Q: What chemical problem does this site on the Lactobacillaceae mutator protein MutT pose for a nanobody?

A: It mixes aromatic rings and exposed backbone with acidic and basic side chains. A binder has to cover the greasy parts without burying polar groups that lack partners. Every structure and effect here comes from computational prediction, and none is confirmed by experiment.

Q: These are the sequences, each numbered straight along its chain, without an antibody numbering scheme.

Target: MKKDYIQDLRQKVGHAPLILNFAGGILVNEKNEILLQKRSDFNSWGLPGGAMEFGESAEDACVREFREETGLKVKVESLLGVSTDFIQHYPNGDVAQAVVIEFIVELVGKTNQSISSETLDLEYFAQDNLPRIFNRQHLKFINHYFSKNYPFFK

Starting nanobody: QVQLVESGGGLVQAGGSLRLSCAASGYTGGIDIMGWFRQAPGKEREGVAAMYSDDGGTLYADSVKGRFTISRDKGKNTVYLQMDSLKPEDTATYYCAAIAEYYGGFGVYQWGQGTQVTVSS

The two are predicted to dock like this:
């Protein structure tokens, strides 16, 4: 099976506008600091998550992406929100409208390995010490979490 | 097909300055992020600086923060990298990149051909 649903779809539809679905989550520690993932050499950060695969629920995708990207096992506690109206334009002419489903998650397994920032570029951040967030939808979700304005939808 | 053309590379003494430019053409949807990567001999390519086209937000690698400045011409898809206080370790081939943002990170849609920067001591 090919591992890239979006690439397969593009081969069939070319540059036509697509609506694509993503899922991720906010994991907090006991200090109410959120887990962020450094994704580039630019010192930019974002929430764990990724594209839903065909046949997955958003919950399943969130849990899978956390495991794949961070090595952590999580479970979904509740819905943080849904953001549906962000349109991305890519240099090659592709257009996608991103539907993003974000959850509040909890870490599973009290004996699991601690998060290693060296191996996975992972770190917890307080609201008043947030780094540059590379994804504008991620920043929106983070702001809703800290303002306790959830669940939200748009 | 997006085309990226870099210019401005060359030989400069340590402590000196150099300004790179990158012009983009051949795009239909706009370019949300343009940036610079570099690769020194025997090392992996690394990000140097990037700029969002909509609000002008910038990203910098720790190794260049305070010395390098990314900027752009208003109304054009041309970005510049002003490199001040250059060090021999800044010696590398510098690549312009058109970058797409996706949920899990950045993806480079197109690379330029690269321009050599050599900093002598």
């Amino acid at each position: 099976m090919k591992k890239d649903y979006i690439q397969d779809l593009r081969q069939k539809v070319g540059h036509a506008p697509l609506i694509l679905n993503f899922a991720g989550g906010i994991l907090v520690n006991e200090k109410n600091e959120i887990l962020l993932q450094k994704r580039s050499d630019f010192n930019s950060w974002g929430l764990p998550g990724g594209a839903m695969e065909f046949g997955e629920s958003a919950e399943d995708a969130c849990v899978r992406e956390f495991r794949e990207e961070t090595g952590l096992k999580v479970k979904v506690e509740s819905l943080l929100g849904v953001s549906t109206d962000f349109i991305q334009h890519y240099p090659n002419g592709d257009v996608a409208q991103a539907v993003v489903i974000e959850f509040i998650v909890e870490l599973v397994g009290k004996t699991n390995q601690s998060i290693s920032s060296e191996t996975l570029d992972l770190e917890y951040f307080a609201q008043d010490n947030l780094p540059r967030i590379f994804n504008r939808q991620h920043l929106k979700f983070i702001n809703h979490y800290f303002s306790k304005n959830y669940p939200f939808f748009k | 097909q997006v085309q990226l053309v870099e210019s401005g590379g060359g030989l400069v003494q340590a402590g000196g300055s150099l300004r790179l430019s990158c012009a983009a053409s051949g795009y239909t949807g706009g370019i949300d992020i343009m940036g610079w990567f570099r690769q020194a001999p025997g090392k992996e390519r690394e990000g140097v600086a990037a700029m969002y086209s909509d609000d002008g937000g910038t990203l910098y690698a720790d190794s260049v923060k305070g010395r390098f400045t990314i900027s752009r011409d208003k109304g054009k898809n041309t970005v510049y990298l002003q490199m001040d206080s250059l060090k021999p370790e800044d010696t590398a081939t510098y690549y312009c990149a058109a970058i797409a943002e996706y949920y899990g990170g950045f993806g480079v849609y197109q690379w330029g051909q690269g321009t050599q920067v050599t900093v002598s001591s």

What happens in round one, with the binder changes G30->N and Y109->S?

A: G30 in CDR1 grazes the target's H89, Y90 and P91, while Y109 in CDR3 rests on Y90, P91 and N92. The pair is predicted to be helpful and becomes the incumbent. N30 settles against H89, and S109 retains only P91. Closer CDR1 packing may outweigh the lost ring, but neither change is isolated.

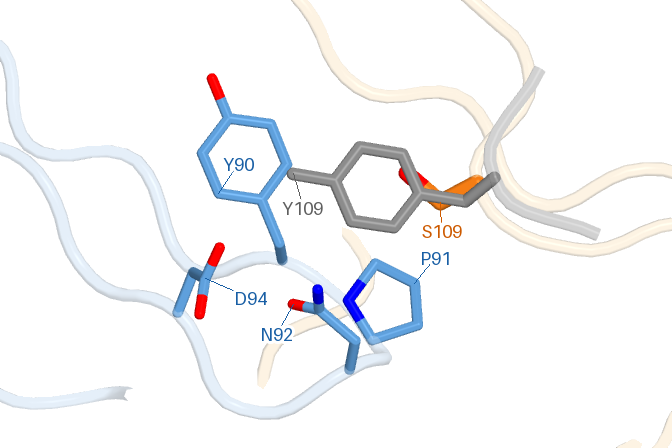
Y109->S beside the target's Y90, P91, N92 and D94, with the old side chain gray, the new one orange and target residues blue. In every panel, a dashed line is a polar contact in that particular model; the discussion ignores those that don't recur across predictions.

Q: Round two brings I33->L, Y52->F and G107->P.

A: I33 in CDR1 touches the target's F134. Y52 in CDR2 hydrogen-bonds to the F134 backbone and leans on R136, while G107 in CDR3 has no lasting contact. Together the changes are predicted to be helpful, and all carry forward. The pose shifts: F52 lies against the target's R132, while L33 and P107 have no stable partner. The binder's V2 and N30 gain backbone hydrogen bonds to P91 and H89, although CDR3 loses those to N135 and R136. The benefit may come from this reseating as a whole.

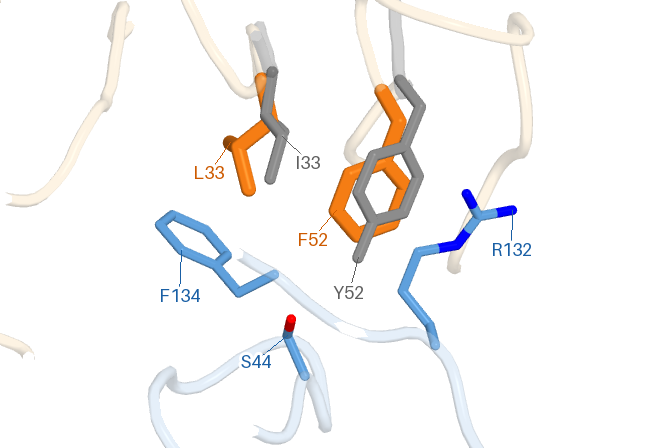
Y52->F and I33->L near the target's S44, R132 and F134.

Q: And I31->F in round three?

A: I31 in CDR1 only brushes the target's P91. The change is predicted to be very helpful, giving a new incumbent. F31 spreads across H89, Y90 and P91, and the binder's N30 gains a backbone hydrogen bond to Q88, though a few CDR3 contacts go. A broad, flat ring probably covers this ring-rich patch better than a branched chain.

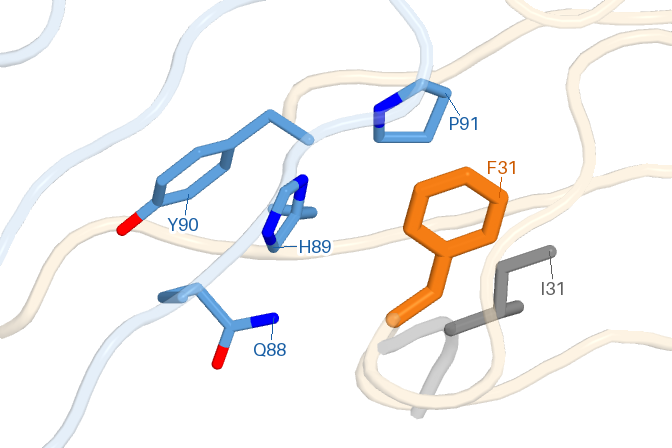
I31->F beside the target's Q88, H89, Y90 and P91.

Q: What about G57->S with V108->I in round four?

A: G57 in CDR2 skims the target's R132, and V108 in CDR3 sits on Y90, P91 and N92. The pair is predicted to be harmless but no improvement, so the incumbent stays. S57 hydrogen-bonds to R132, and I108 meets the same residues as valine. An exposed hydrogen bond may gain little over one to water.

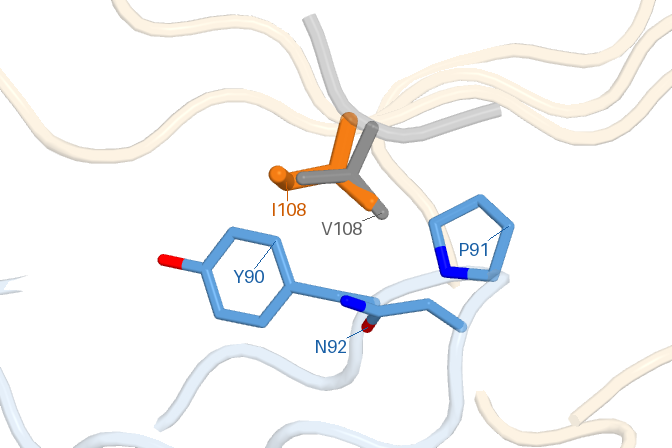
V108->I beside the target's Y90, P91 and N92.

Q: Round five pairs F31->T with G57->S.

A: F31 covers the target's H89, Y90 and P91, and G57 is just within reach of R132. This combination is predicted to be very harmful. No reliable pose emerges, so new contacts cannot be read. Since S57 is tolerated in round four, suspicion falls on losing the ring.

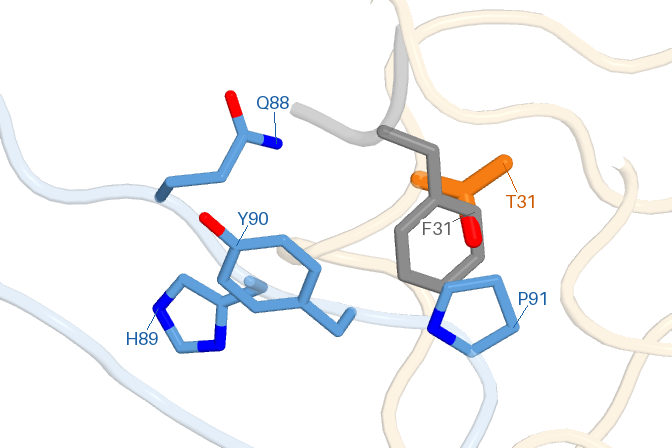
F31->T near the target's Q88, H89, Y90 and P91.

Q: How does F31->T fare alone, in round six?

A: It removes the same packing on the target's H89 to P91, and by itself is predicted to be very harmful. The pose is again uncertain. This change therefore suffices for the loss, probably because threonine is too small and polar to cover the patch.

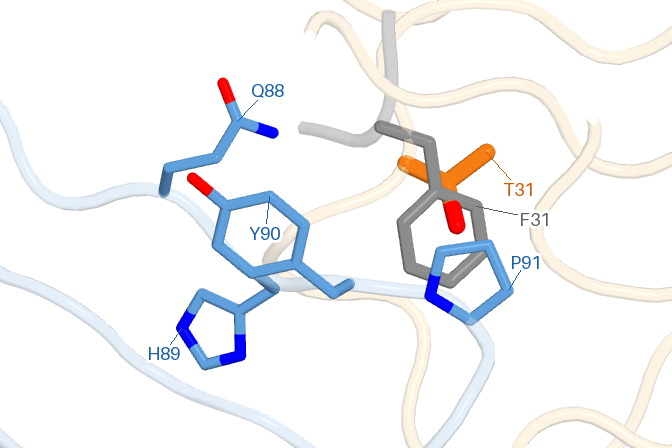
F31->T alone, with the target's Q88, H89, Y90 and P91.

Q: Round seven has D55->P and F106->Y.

A: D55 in CDR2 forms a salt bridge with the target's R132, and F106 in CDR3 touches Q7. The two are predicted to be strongly harmful, leaving no dependable pose. Proline removes a charge and restricts the backbone, while tyrosine adds a hydroxyl to accommodate. Either could be responsible.

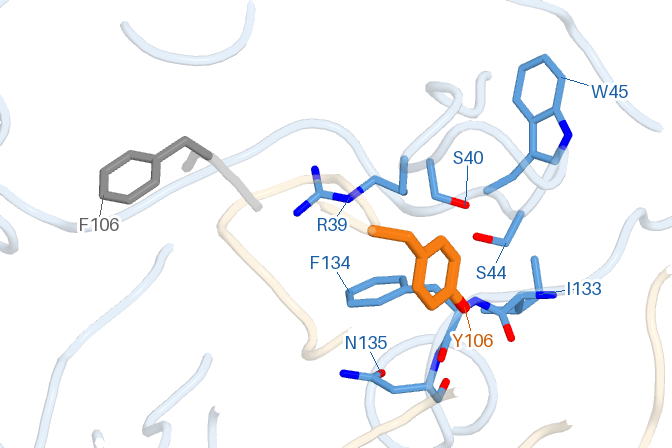
F106->Y with the target's R39, S40, S44, F134 and N135.

Q: What does Q110->L do in round eight?

A: Q110 in CDR3 makes glancing contact with the target's P91. Leucine is predicted to be very harmful here. It does pack on P91, while the binder's Q1 loses contact with N92, but these small differences do not explain so large a drop.

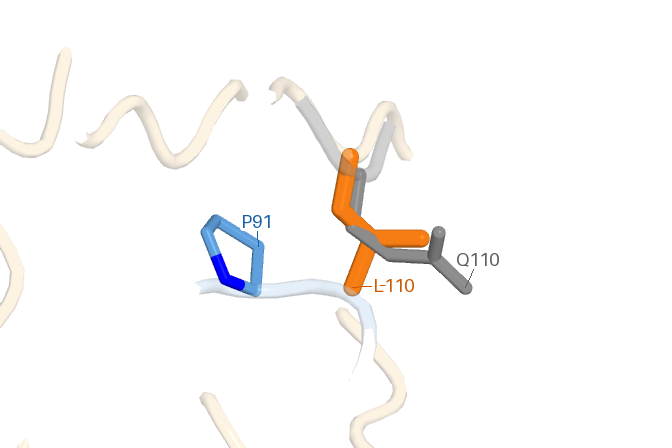
Q110->L beside the target's P91.

Q: And G104->R in round nine?

A: G104 in CDR3 lies lightly against the target's R39, G49, G50 and E69. The change is predicted to be severely harmful, and the binder has no convincing placement. Arginine could in principle pair with E69, but it probably lacks room and brings positive charge near R39.

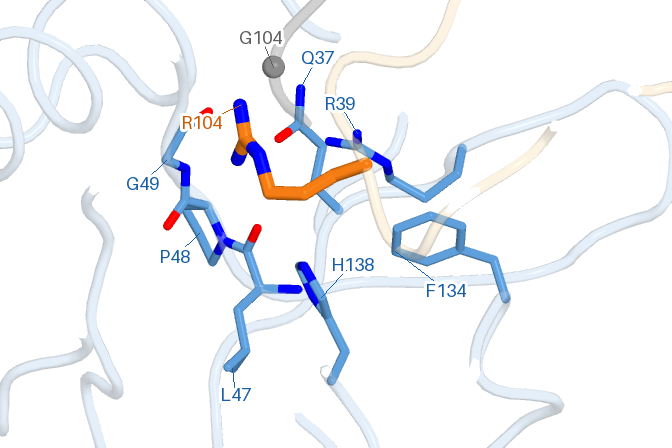
G104->R among the target's R39, L47, P48, G49 and H138.

Q: Round ten combines T28->S, Y103->A and F106->Y.

A: T28 in CDR1 grazes the target's H89, and F106 touches Q7. Y103 in CDR3 fills a pocket lined by the target's F22, L47 to G50, V100, E102 and H138, hydrogen-bonding to E102 and the backbone of L47 and P48. The set is predicted to be very harmful. A103 reaches only F22, S28 has no lasting partner, and Y106 rests on I6. Emptying the pocket is the likeliest cause, though it is not tested alone.

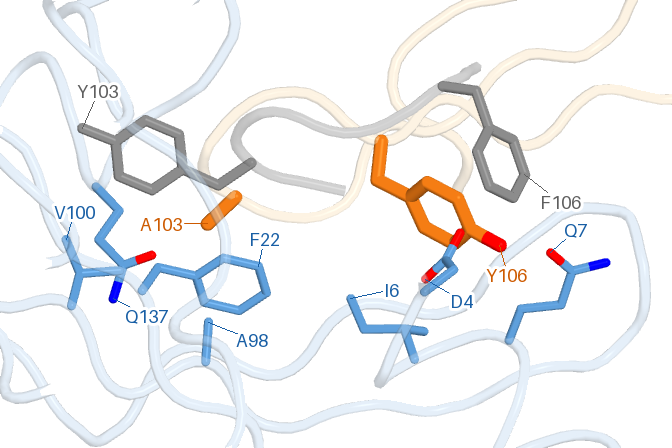
Y103->A and F106->Y with the target's I6, Q7, F22 and V100.

Q: What of F52->D, A100->I and Y102->E in round eleven?

A: The binder's F52 lies on the target's S44 and R132, and A100 in CDR3 on Y90. Its Y102 packs against I6, L20 and Y90 and hydrogen-bonds to R10 and D94. These changes are predicted to be highly harmful, with no trustworthy pose. Trading rings for acids may cost packing, and isoleucine may crowd Y90, but the effects cannot be separated.

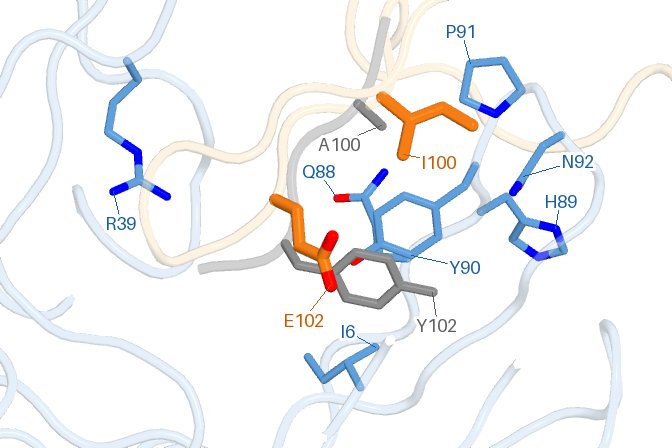
Y102->E and A100->I near the target's I6, R39, Y90 and P91.

Q: Round twelve is E101->L.

A: E101 in CDR3 lies along the target's R39 and forms a salt bridge with it. The change is predicted to be harmful, though less so than the preceding ones. L101 still touches R39 and adds F134, but that greasy contact apparently does not repay the lost charge pairing.

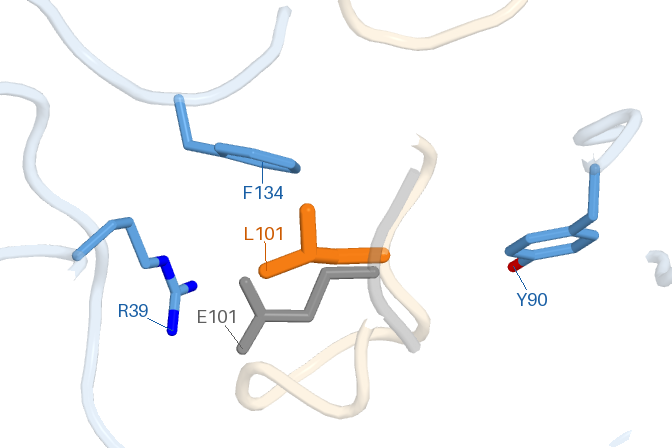
E101->L beside the target's R39, Y90 and F134.

Q: How about G57->S with F106->K in round thirteen?

A: G57 skims the target's R132, and F106 rests on Q7. The pair is predicted to be harmless, with no gain, and the incumbent stands. S57 again hydrogen-bonds to R132, while K106 finds no steady partner. The ring at 106 seems dispensable in this pose, at least alongside S57.

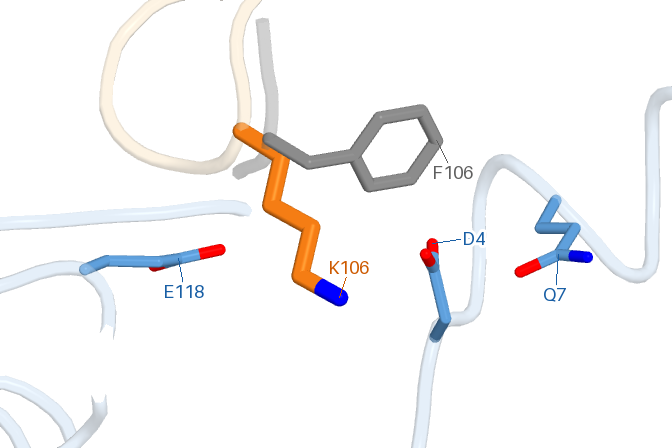
F106->K near the target's D4, Q7 and E118.

Q: Round fourteen takes N30->G, F31->I and E101->G.

A: The backbone of N30 hydrogen-bonds to the target's Q88, F31 covers H89 to P91, and E101 pairs with R39. The trio is predicted to be very harmful, and no pose is well defined. It returns two CDR1 positions to their starting residues and removes the salt bridge, so several losses probably add up.

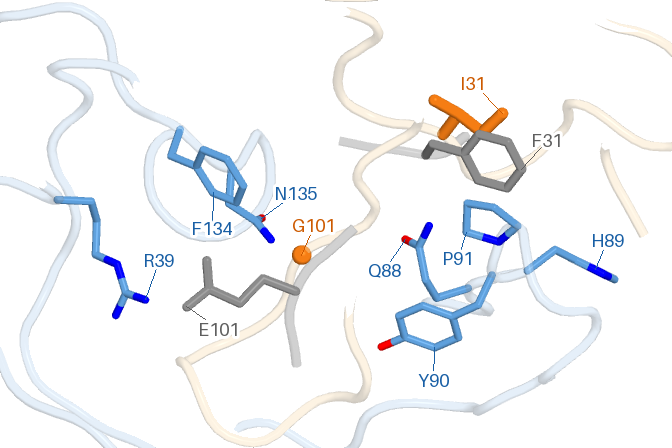
F31->I and E101->G with the target's R39, Q88, H89, Y90 and P91.

Q: And Y102->R in round fifteen?

A: The binder's Y102 contacts the target's I6, L20 and Y90, with hydrogen bonds to R10 and D94. Arginine is predicted to be very harmful. It makes a salt bridge with E69 but comes close to the like-charged R39, and the binder's N30 and D54 lose hydrogen bonds to Q88 and R136. The new ion pair probably cannot offset the repulsion and lost ring contacts.

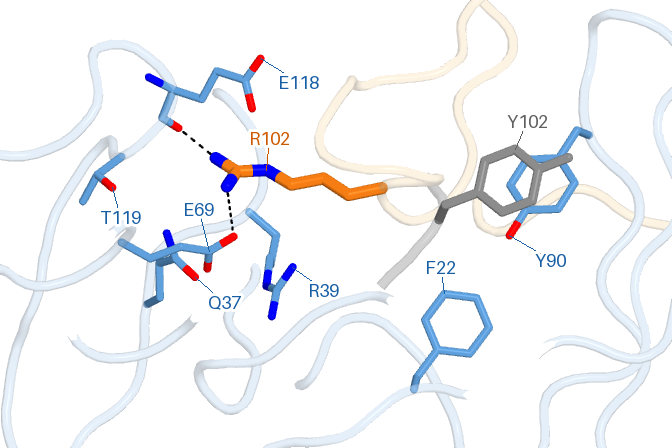
Y102->R among the target's F22, R39, E69 and Y90.

Q: Which design is best overall?

A: The incumbent from round three, carrying G30->N, I31->F, I33->L, Y52->F, G107->P and Y109->S. It is predicted to be much better than the start, although confidence in its interface is only moderate.

Its sequence: QVQLVESGGGLVQAGGSLRLSCAASGYTGNFDLMGWFRQAPGKEREGVAAMFSDDGGTLYADSVKGRFTISRDKGKNTVYLQMDSLKPEDTATYYCAAIAEYYGGFPVSQWGQGTQVTVSS

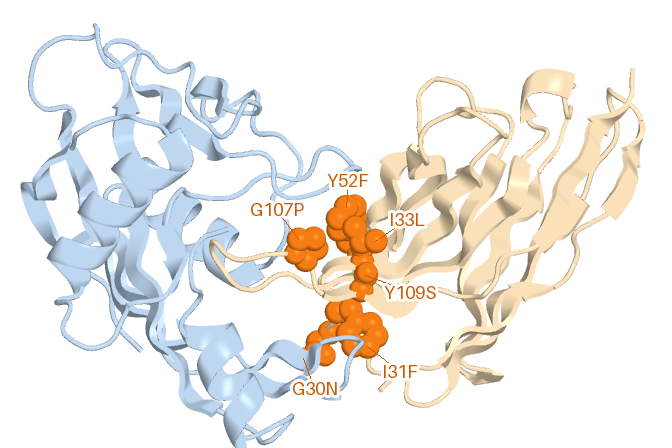
The whole final complex, with the target pale blue, the binder pale orange and side chains that differ from the start as orange spheres.

Q: What does this target want from a binder?

A: The predictions favor an aromatic ring at binder position 31, across the target's H89, Y90 and P91. In CDR3 they favor an acid at 101 facing R39, a tyrosine at 102 that combines packing with hydrogen bonds, and glycine at 104. Tyrosine at 103 appears to anchor the pocket by the target's F22 and E102, though that rests on contacts and a combined change. Contacts also suggest keeping the binder's D54 and D55 against R132, and its L33, F37, A50 and L59 around the target's F42.

Binder positions 57, 106 and 108 tolerate some variation. The predictions argue against threonine at 31, leucine at 101 or 110, and arginine at 102 or 104, where it brings bulk and positive charge near the target's R39.